# Fitting a helical minibinder to NapD

How does a helical protein grip a surface built mostly from strands, where greasy side chains lie among acids and bases? It must cover the nonpolar patches without crowding them or stranding a charge away from water. That is the problem posed by the chaperone NapD from Hyphomicrobiales, the target of this 84-residue minibinder.

Target sequence: MTKSDTGVCGTNVCGVLVHALPARADEIARALEAIPGSELHAVLDGGRLIVTLEDTDTATALSGLETIHRTPGVVAAALVYHGFDPDRGPAAPHVMEA

Starting binder: SMMSRRDMRRRAVEMGYIAFKLQKKYPNKLKIIAKLGGAAEGTFQELVEKLMPEFRKEFPDESEEEIRFMAISGVTALPIIAAK

Backbone model:
Amino acid sequence: MTKSDTGVCGTNVCGVLVHALPARADEIARALEAIPGSELHAVLDGGRLIVTLEDTDTATALSGLETIHRTPGVVAAALVYHGFDPDRGPAAPHVMEA
Amino acid sequence: SMMSRRDMRRRAVEMGYIAFKLQKKYPNKLKIIAKLGGAAEGTFQELVEKLMPEFRKEFPDESEEEIRFMAISGVTALPIIAAK
């Protein structure tokens, strides 16, 4: 996912509305917080969770979304936002600015 | 000129709340979005055009701009980050 294209490096940012089993919502929320690049924003009525994902140095937003789908107790997950920030700098310094 | 990453995160959260409110008001509509986002193939514009009539039927009082925003949000559920 991290491409070695020195001209453009970027970060995907995703918003996800998760439908978890309501009785396990808090447990599932904590499991989702462990996903690299994830942030839990809200636990809402009916087992709905708002989660954001973004690329990290070691994991992609796509891999995070796949992990959400496979998490036990997650009934569904909808990608409700996708943005791409082309100004991502890799961990190695790229001294030129856009 | 471009949205900062912080602004993108804020927008992502806002879209989560919008989708949640739509799901509560129209419980079958988010299911349509998720189904299309997981299985749809085609160009971005082609997929948006496929969703527009469905959202017009379900939200006849909404403006064309809001209908398009809903359709675009549905297509953004596609795995456009990487090929499957």
């Amino acid at each position: 996912m991290t491409k070695s294209d020195t001209g453009v490096c970027g970060t995907n940012v995703c918003g996800v509305l998760v439908h978890a089993l309501p009785a396990r919502a808090d447990e599932i929320a904590r499991a989702l917080e462990a996903i690299p690049g994830s942030e839990l924003h809200a636990v809402l009525d009916g087992g709905r969770l708002i989660v954001t994902l973004e690329d990290t140095d070691t994991a992609t937003a796509l891999s995070g979304l796949e992990t959400i789908h496979r998490t036990p107790g997650v009934v569904a997950a909808a990608l409700v936002y996708h943005g791409f920030d082309p100004d991502r700098g890799p961990a190695a310094p790229h001294v030129m600015e856009a | 000129s471009m949205m900062s990453r912080r602004d993108m995160r804020r927008r992502a959260v806002e879209m989560g709340y919008i989708a949640f409110k739509l799901q509560k008001k129209y419980p079958n509509k988010l299911k349509i979005i998720a189904k299309l986002g997981g299985a749809a193939e085609g160009t971005f514009q082609e997929l948006v055009e496929k969703l527009m009539p469905e959202f017009r039927k379900e939200f006849p009082d909404e403006s064309e701009e809001e209908i398009r925003f809903m359709a675009i949000s549905g297509v953004t559920a596609l795995p456009i980050i990487a090929a499957k």

However plausible, the structures and binding effects here are computed predictions, not measurements. Each design is compared with the parent sequence, the best so far, and its mutations carry forward only where stated. Residues belong to the binder unless marked as the target's or NapD's.

## Helix 1 and the chain ends

Suppose someone swaps in M2R, A12W and M15F. Is that an upgrade for binding? No, it is predicted to be a large downgrade. In the parent, M2 rests on target P86, A12 on target Y81, and M15 on target V80 and Y81. The variant cannot be placed reliably, perhaps because two new rings crowd the same patch.

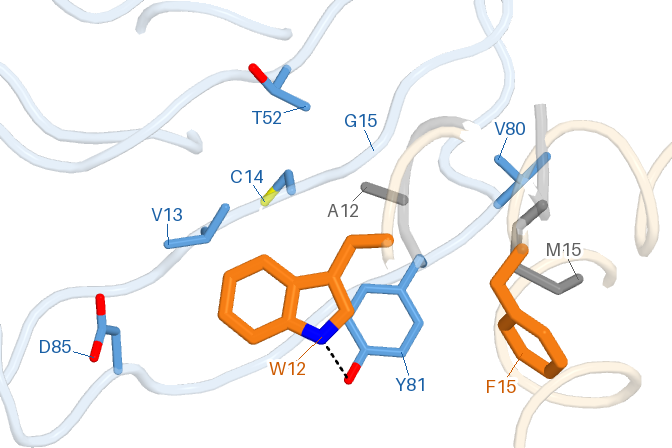
A12W and M15F near target V13, V80 and Y81, with old side chains gray, new ones orange and target residues blue. In every panel, a dashed line is a polar contact in that particular model; the discussion ignores those that don't recur across predictions.

Is the design with F69R and K84N an upgrade or a downgrade? Neither; predicted binding moves sideways. Position 69 has no lasting contact in either form. The binder shifts and N84 reaches target V75, with no evident net benefit.

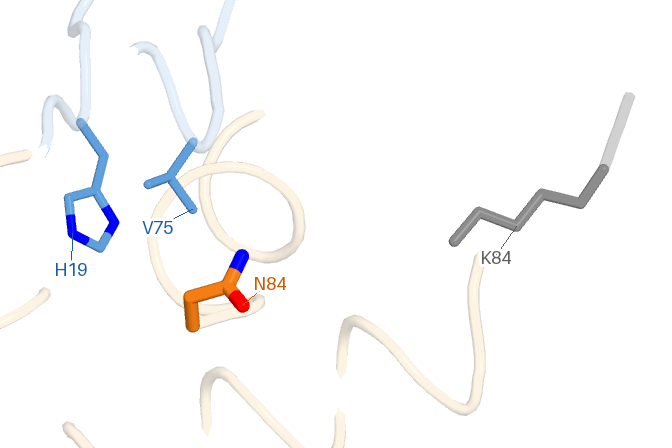
K84N near target H19 and V75, with the old binder laid onto the new pose.

Would a design with F20Y, L30M and I80Q bind less well than the parent sequence? No, about as well, by prediction. Y20 keeps the phenylalanine's contacts with target L17, L44 and R48, suggesting that either ring fits. Positions 30 and 80 have no steady partner before or after.

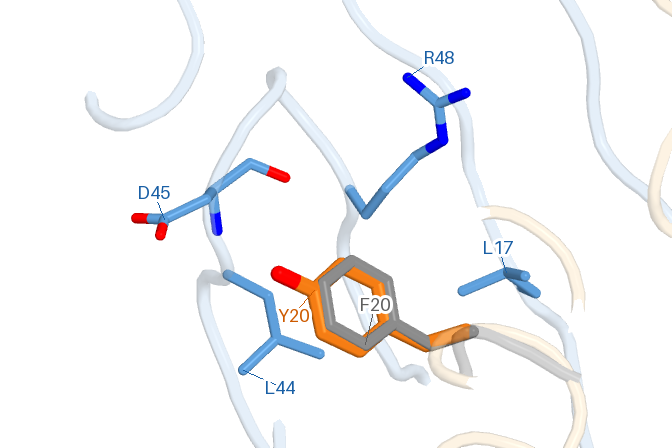
F20Y among target L17, L44, D45 and R48.

## Along target residues 80 to 85

Does combining M8Y, M15A and K84N give better affinity? Yes, predicted affinity improves, and this becomes the parent sequence. Y8 keeps methionine's contacts with target V13, G83, F84 and D85 and adds a hydrogen bond to the target's F84 backbone. The smaller A15 still touches target V80 and Y81, and N84 meets target V75. As the binder shifts, R5 trades contact with target V13 for a salt bridge to target E54. Tyrosine's ability to both pack and bond may help, though its contribution is not isolated.

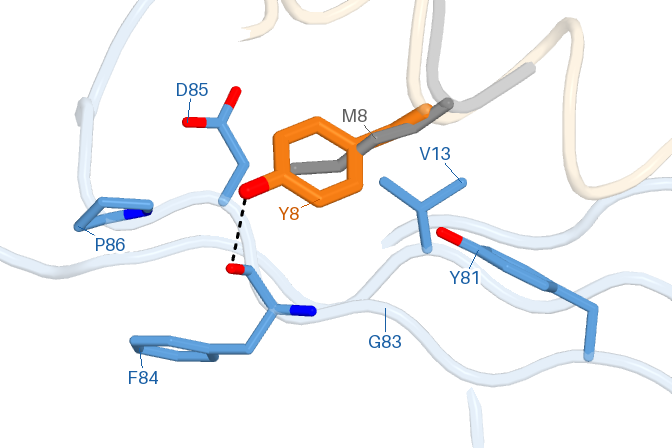
M8Y beside target V13, G83, F84 and D85.

Is a design with Y8M and K24D worth synthesizing for tighter binding? No, it is expected to bind worse. D24 pairs with target R48, where lysine only grazes target D45. However, M8 loses the backbone hydrogen bond and the packing on target G83 and F84, and R5 loses its bridge to target E54. The losses seem to outweigh the new charge pair.

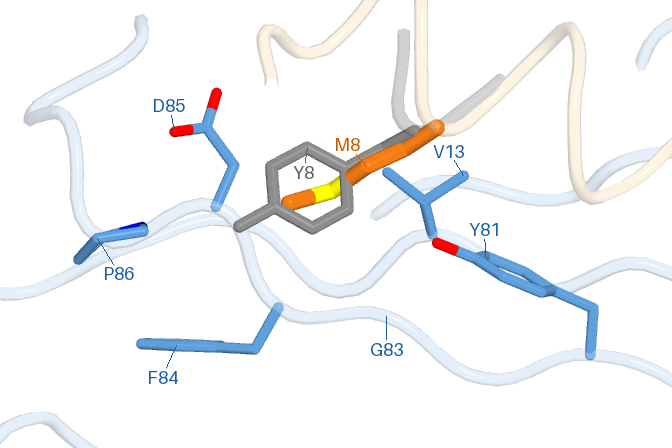
Y8M beside target V13, G83, F84 and D85.

Suppose R5Y and A12N go in together. Is that an upgrade? No, the prediction is a steep downgrade, with no dependable bound structure. In the parent, R5 bridges target E54 and D85 and hydrogen-bonds to target T11 and the D87 backbone. Tyrosine lacks the charge to match those acids, and asparagine may fit poorly where A12 meets target Y81.

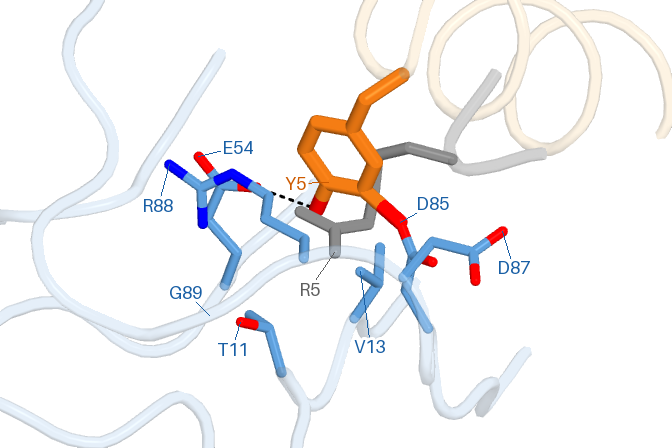
R5Y near target T11, E54, D85 and D87.

For binding to NapD, do Y8L, A12L and S73H make an upgrade or a downgrade? A large predicted downgrade, again without a trustworthy placement. Leucine cannot reproduce Y8's hydrogen bond, while larger side chains replace A12 against target Y81 and S73 against target V80. Crowding is a plausible cause.

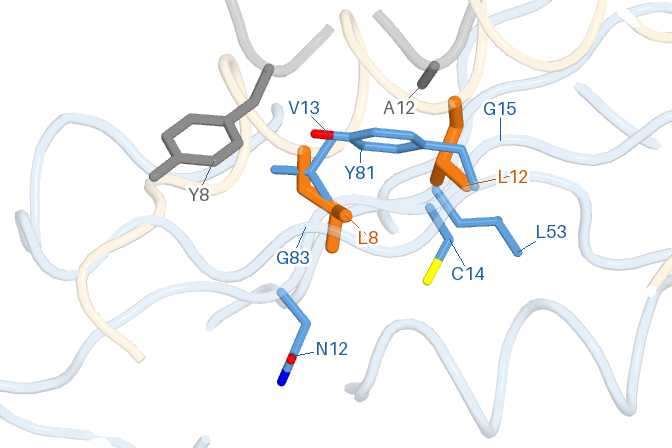
Y8L and A12L near target V13, Y81 and G83, with the variant laid onto the earlier pose.

Would a design with T43L and F69Q bind less well than the parent sequence? No, it is predicted to bind better, and both mutations carry forward. Position 43, in helix 3, has no steady target contact. In helix 4, Q69 gives up the contacts F69 now has with target Y81 and H82. K24 gains a salt bridge to target D45, while R5 loses one to target E54. These contacts do not readily explain the gain.

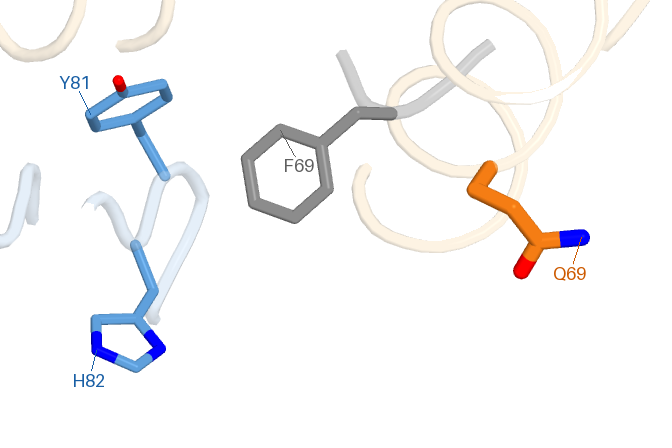
F69Q beside target Y81 and H82.

Does pairing R11L with A12F improve affinity? No, computed affinity is far poorer. Both original residues lean on target Y81, and the variant has no convincing docked arrangement. Another enlargement of A12 in another much poorer design suggests that space there is tight.

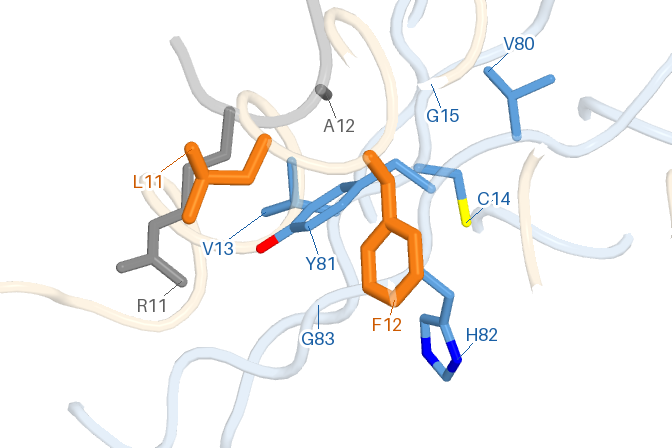
A12F and R11L near target G15, V80 and Y81, with the variant laid onto the earlier pose.

## Around target L17, R48 and I50

Is a design with G16A and F20L worth making for tighter binding? No, it is predicted to bind worse. A16 packs against target I50, which glycine only brushes, but L20 keeps just target L17, losing target L44 and R48. Q23 also loses its hydrogen bond to target R48. Leucine may cover this patch less well than a flat ring.

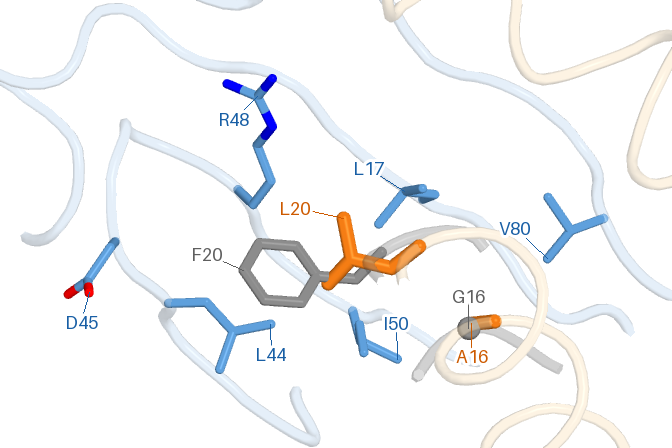
F20L and G16A near target L17, L44, R48 and I50.

Suppose someone introduces K24D and P79R. Is that an upgrade? Yes, a large one in predicted binding, and this becomes the parent sequence. Reversing the charge at position 24 exchanges a salt bridge to target D45 for one to target R48. R5 regains its bridge to target E54, F20 reaches target H19, and A19 moves from target V80 to L17. Position 79 has no lasting contact, though removing proline may steady helix 4. Since K24D also appears in the poorer design with Y8M, its bridge alone does not guarantee a gain.

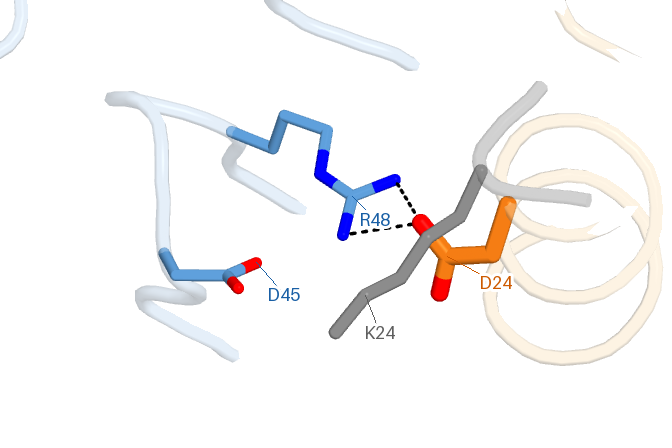
K24D near target D45 and R48.

Is the combination of Y8M, Y17N and I81Y an upgrade or a downgrade? A large downgrade in modelled binding. M8 retains the packing but loses the hydrogen bond to target F84. Y17 covers target A42 and I50, whereas N17 scarcely reaches the latter. Binder I81 spans target L17, H19 and A76 through A78, but its replacement keeps only target H19, with a hydrogen bond. Lost nonpolar coverage probably contributes.

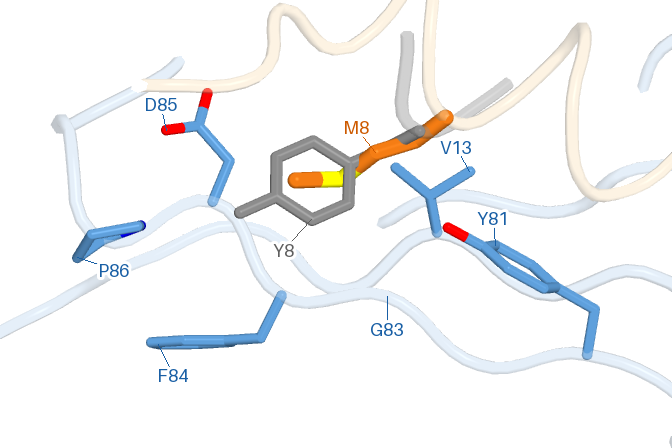
Y8M near target V13, F84 and D85.

Would a design with M2R and Q23K bind less well than the parent sequence? Yes, far less well, by prediction. M2 has no steady partner here, and R2 merely grazes target D87. Q23 hydrogen-bonds to target H19 and R48; lysine loses both bonds and lies against that arginine, where like charges may repel. F20 also loses target L17 and H19.

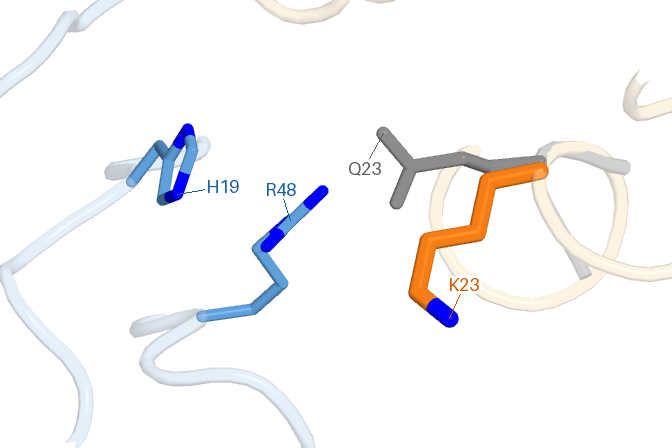
Q23K beside target H19 and R48.

Do A19I and F20L give better affinity? No, predicted affinity is poorer. Position 19 switches from target L17 to V80, while L20 holds target L17, R48 and I50 but releases target H19 and L44. Leucine again covers less than phenylalanine, although either mutation could be responsible.

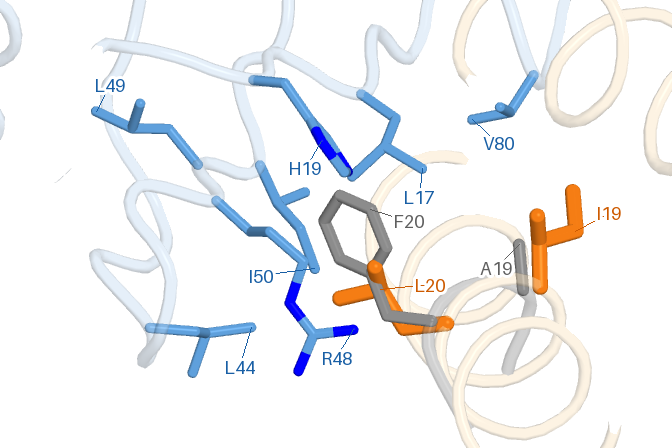
F20L and A19I near target L17, H19, L44 and V80.

## Across the target's strands

Is a design with G16E and N84L worth synthesizing for a tighter grip? No, it is expected to bind worse. Position 84 touches target A76 either way. Where glycine hardly makes contact, E16 presses on target G15, V16, L17, I50 and V80 and hydrogen-bonds to the target backbone at V16 and V51. Burying a charge among nonpolar residues may cost more than these contacts repay.

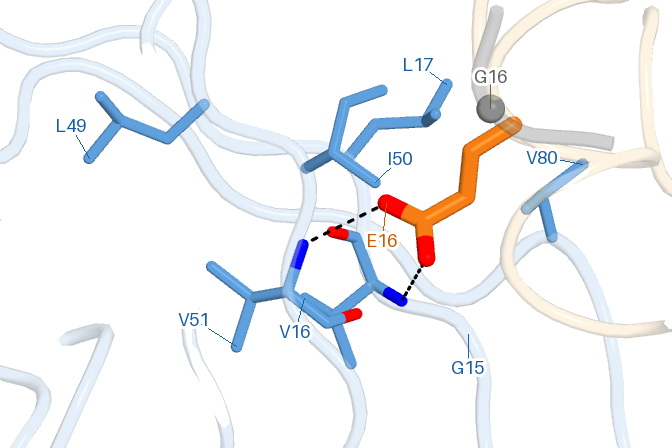
G16E among target V16, L17, I50, V51 and V80.

Suppose the mutations are Q23H and A77L. Is that an upgrade? No, a predicted downgrade. H23 keeps the hydrogen bond to target R48 but loses the one to target H19. L77 keeps target A78 and trades target V80 for L17, A76 and A77, while binder A19 loses target L17. The added bulk may disturb how the helices share this surface.

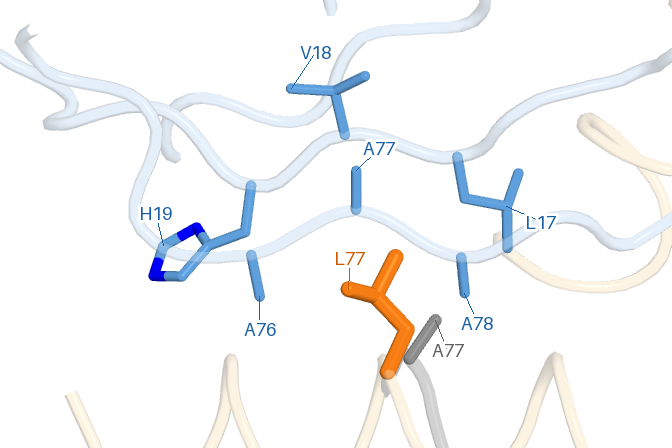
A77L near target L17, A76, A77 and A78, with the old binder laid onto the new pose.

Do Y8N, F20Y and S73N amount to an upgrade or a downgrade? A downgrade in computed binding. N8 hydrogen-bonds to target Y81 and D85 but loses target F84, and R5 loses its bridge to target D85. Y20 bonds to target D45 while leaving target L17, H19 and I50. Position 73 remains marginal. Given the earlier neutral design with F20Y, Y8N may matter more, although the parent differs.

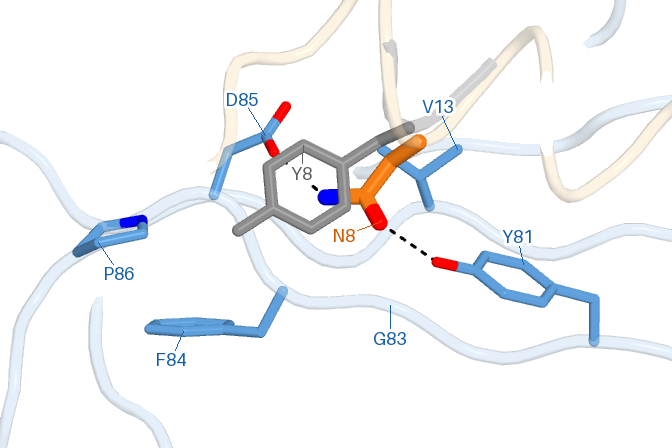
Y8N beside target V13, Y81, F84 and D85.

Would a design with A12V and F20W bind less well than the parent sequence? Yes, predicted binding is much weaker. V12 keeps target Y81 and adds target G15. W20 loses target H19 but gains target V18 and a hydrogen bond to the target's L49 backbone. Meanwhile, R5 loses its hold on target T11, hinting that the extra bulk displaces helix 1.

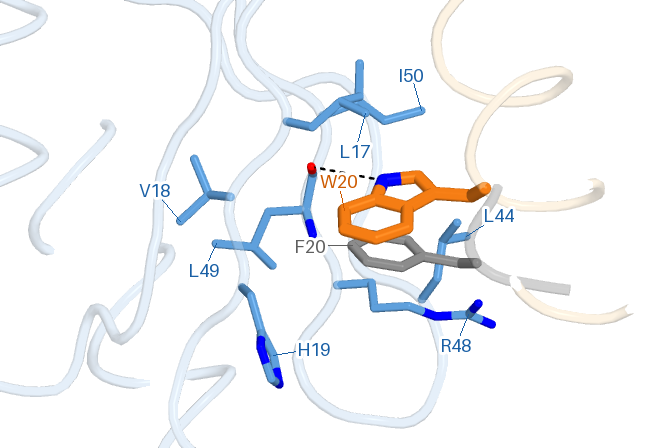
F20W among target L17, V18, H19, R48 and L49.

## The whole interface

The best design is the one formed by adding K24D and P79R. It also carries M8Y, M15A, T43L, F69Q and K84N, and is predicted to bind far better than the start.

Final sequence: SMMSRRDYRRRAVEAGYIAFKLQDKYPNKLKIIAKLGGAAEGLFQELVEKLMPEFRKEFPDESEEEIRQMAISGVTALRIIAAN

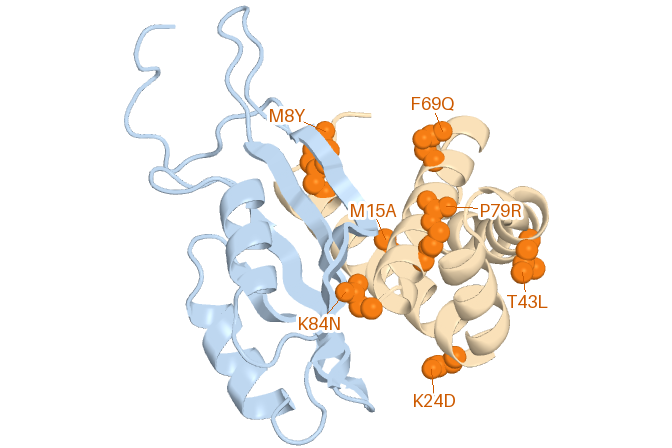
The final complex, with NapD pale blue, the binder pale orange and side chains that differ from the start as orange spheres.

The predictions favor an interface carried mainly by helix 1, though grouped mutations make each preference an inference. R5 and R9 supply positive charge to the target's acidic patch around E54 and D85, and Y8 offers both a ring and a hydrogen bond to the target's F84 backbone. Y17 and F20 cover the nonpolar surface around target L17 and I50. Neutral, polar Q23 links target H19 and R48, and acidic D24 complements that arginine. From helix 4, small A77 and aliphatic I81 pack around target A78.

The predictions also favor keeping positions 12, 15, 16 and 19 small. They argue against bulk at 12 most consistently, and also against a buried charge at 16, a positive charge at 23, leucine or tryptophan at 20, and giving up tyrosine at 8.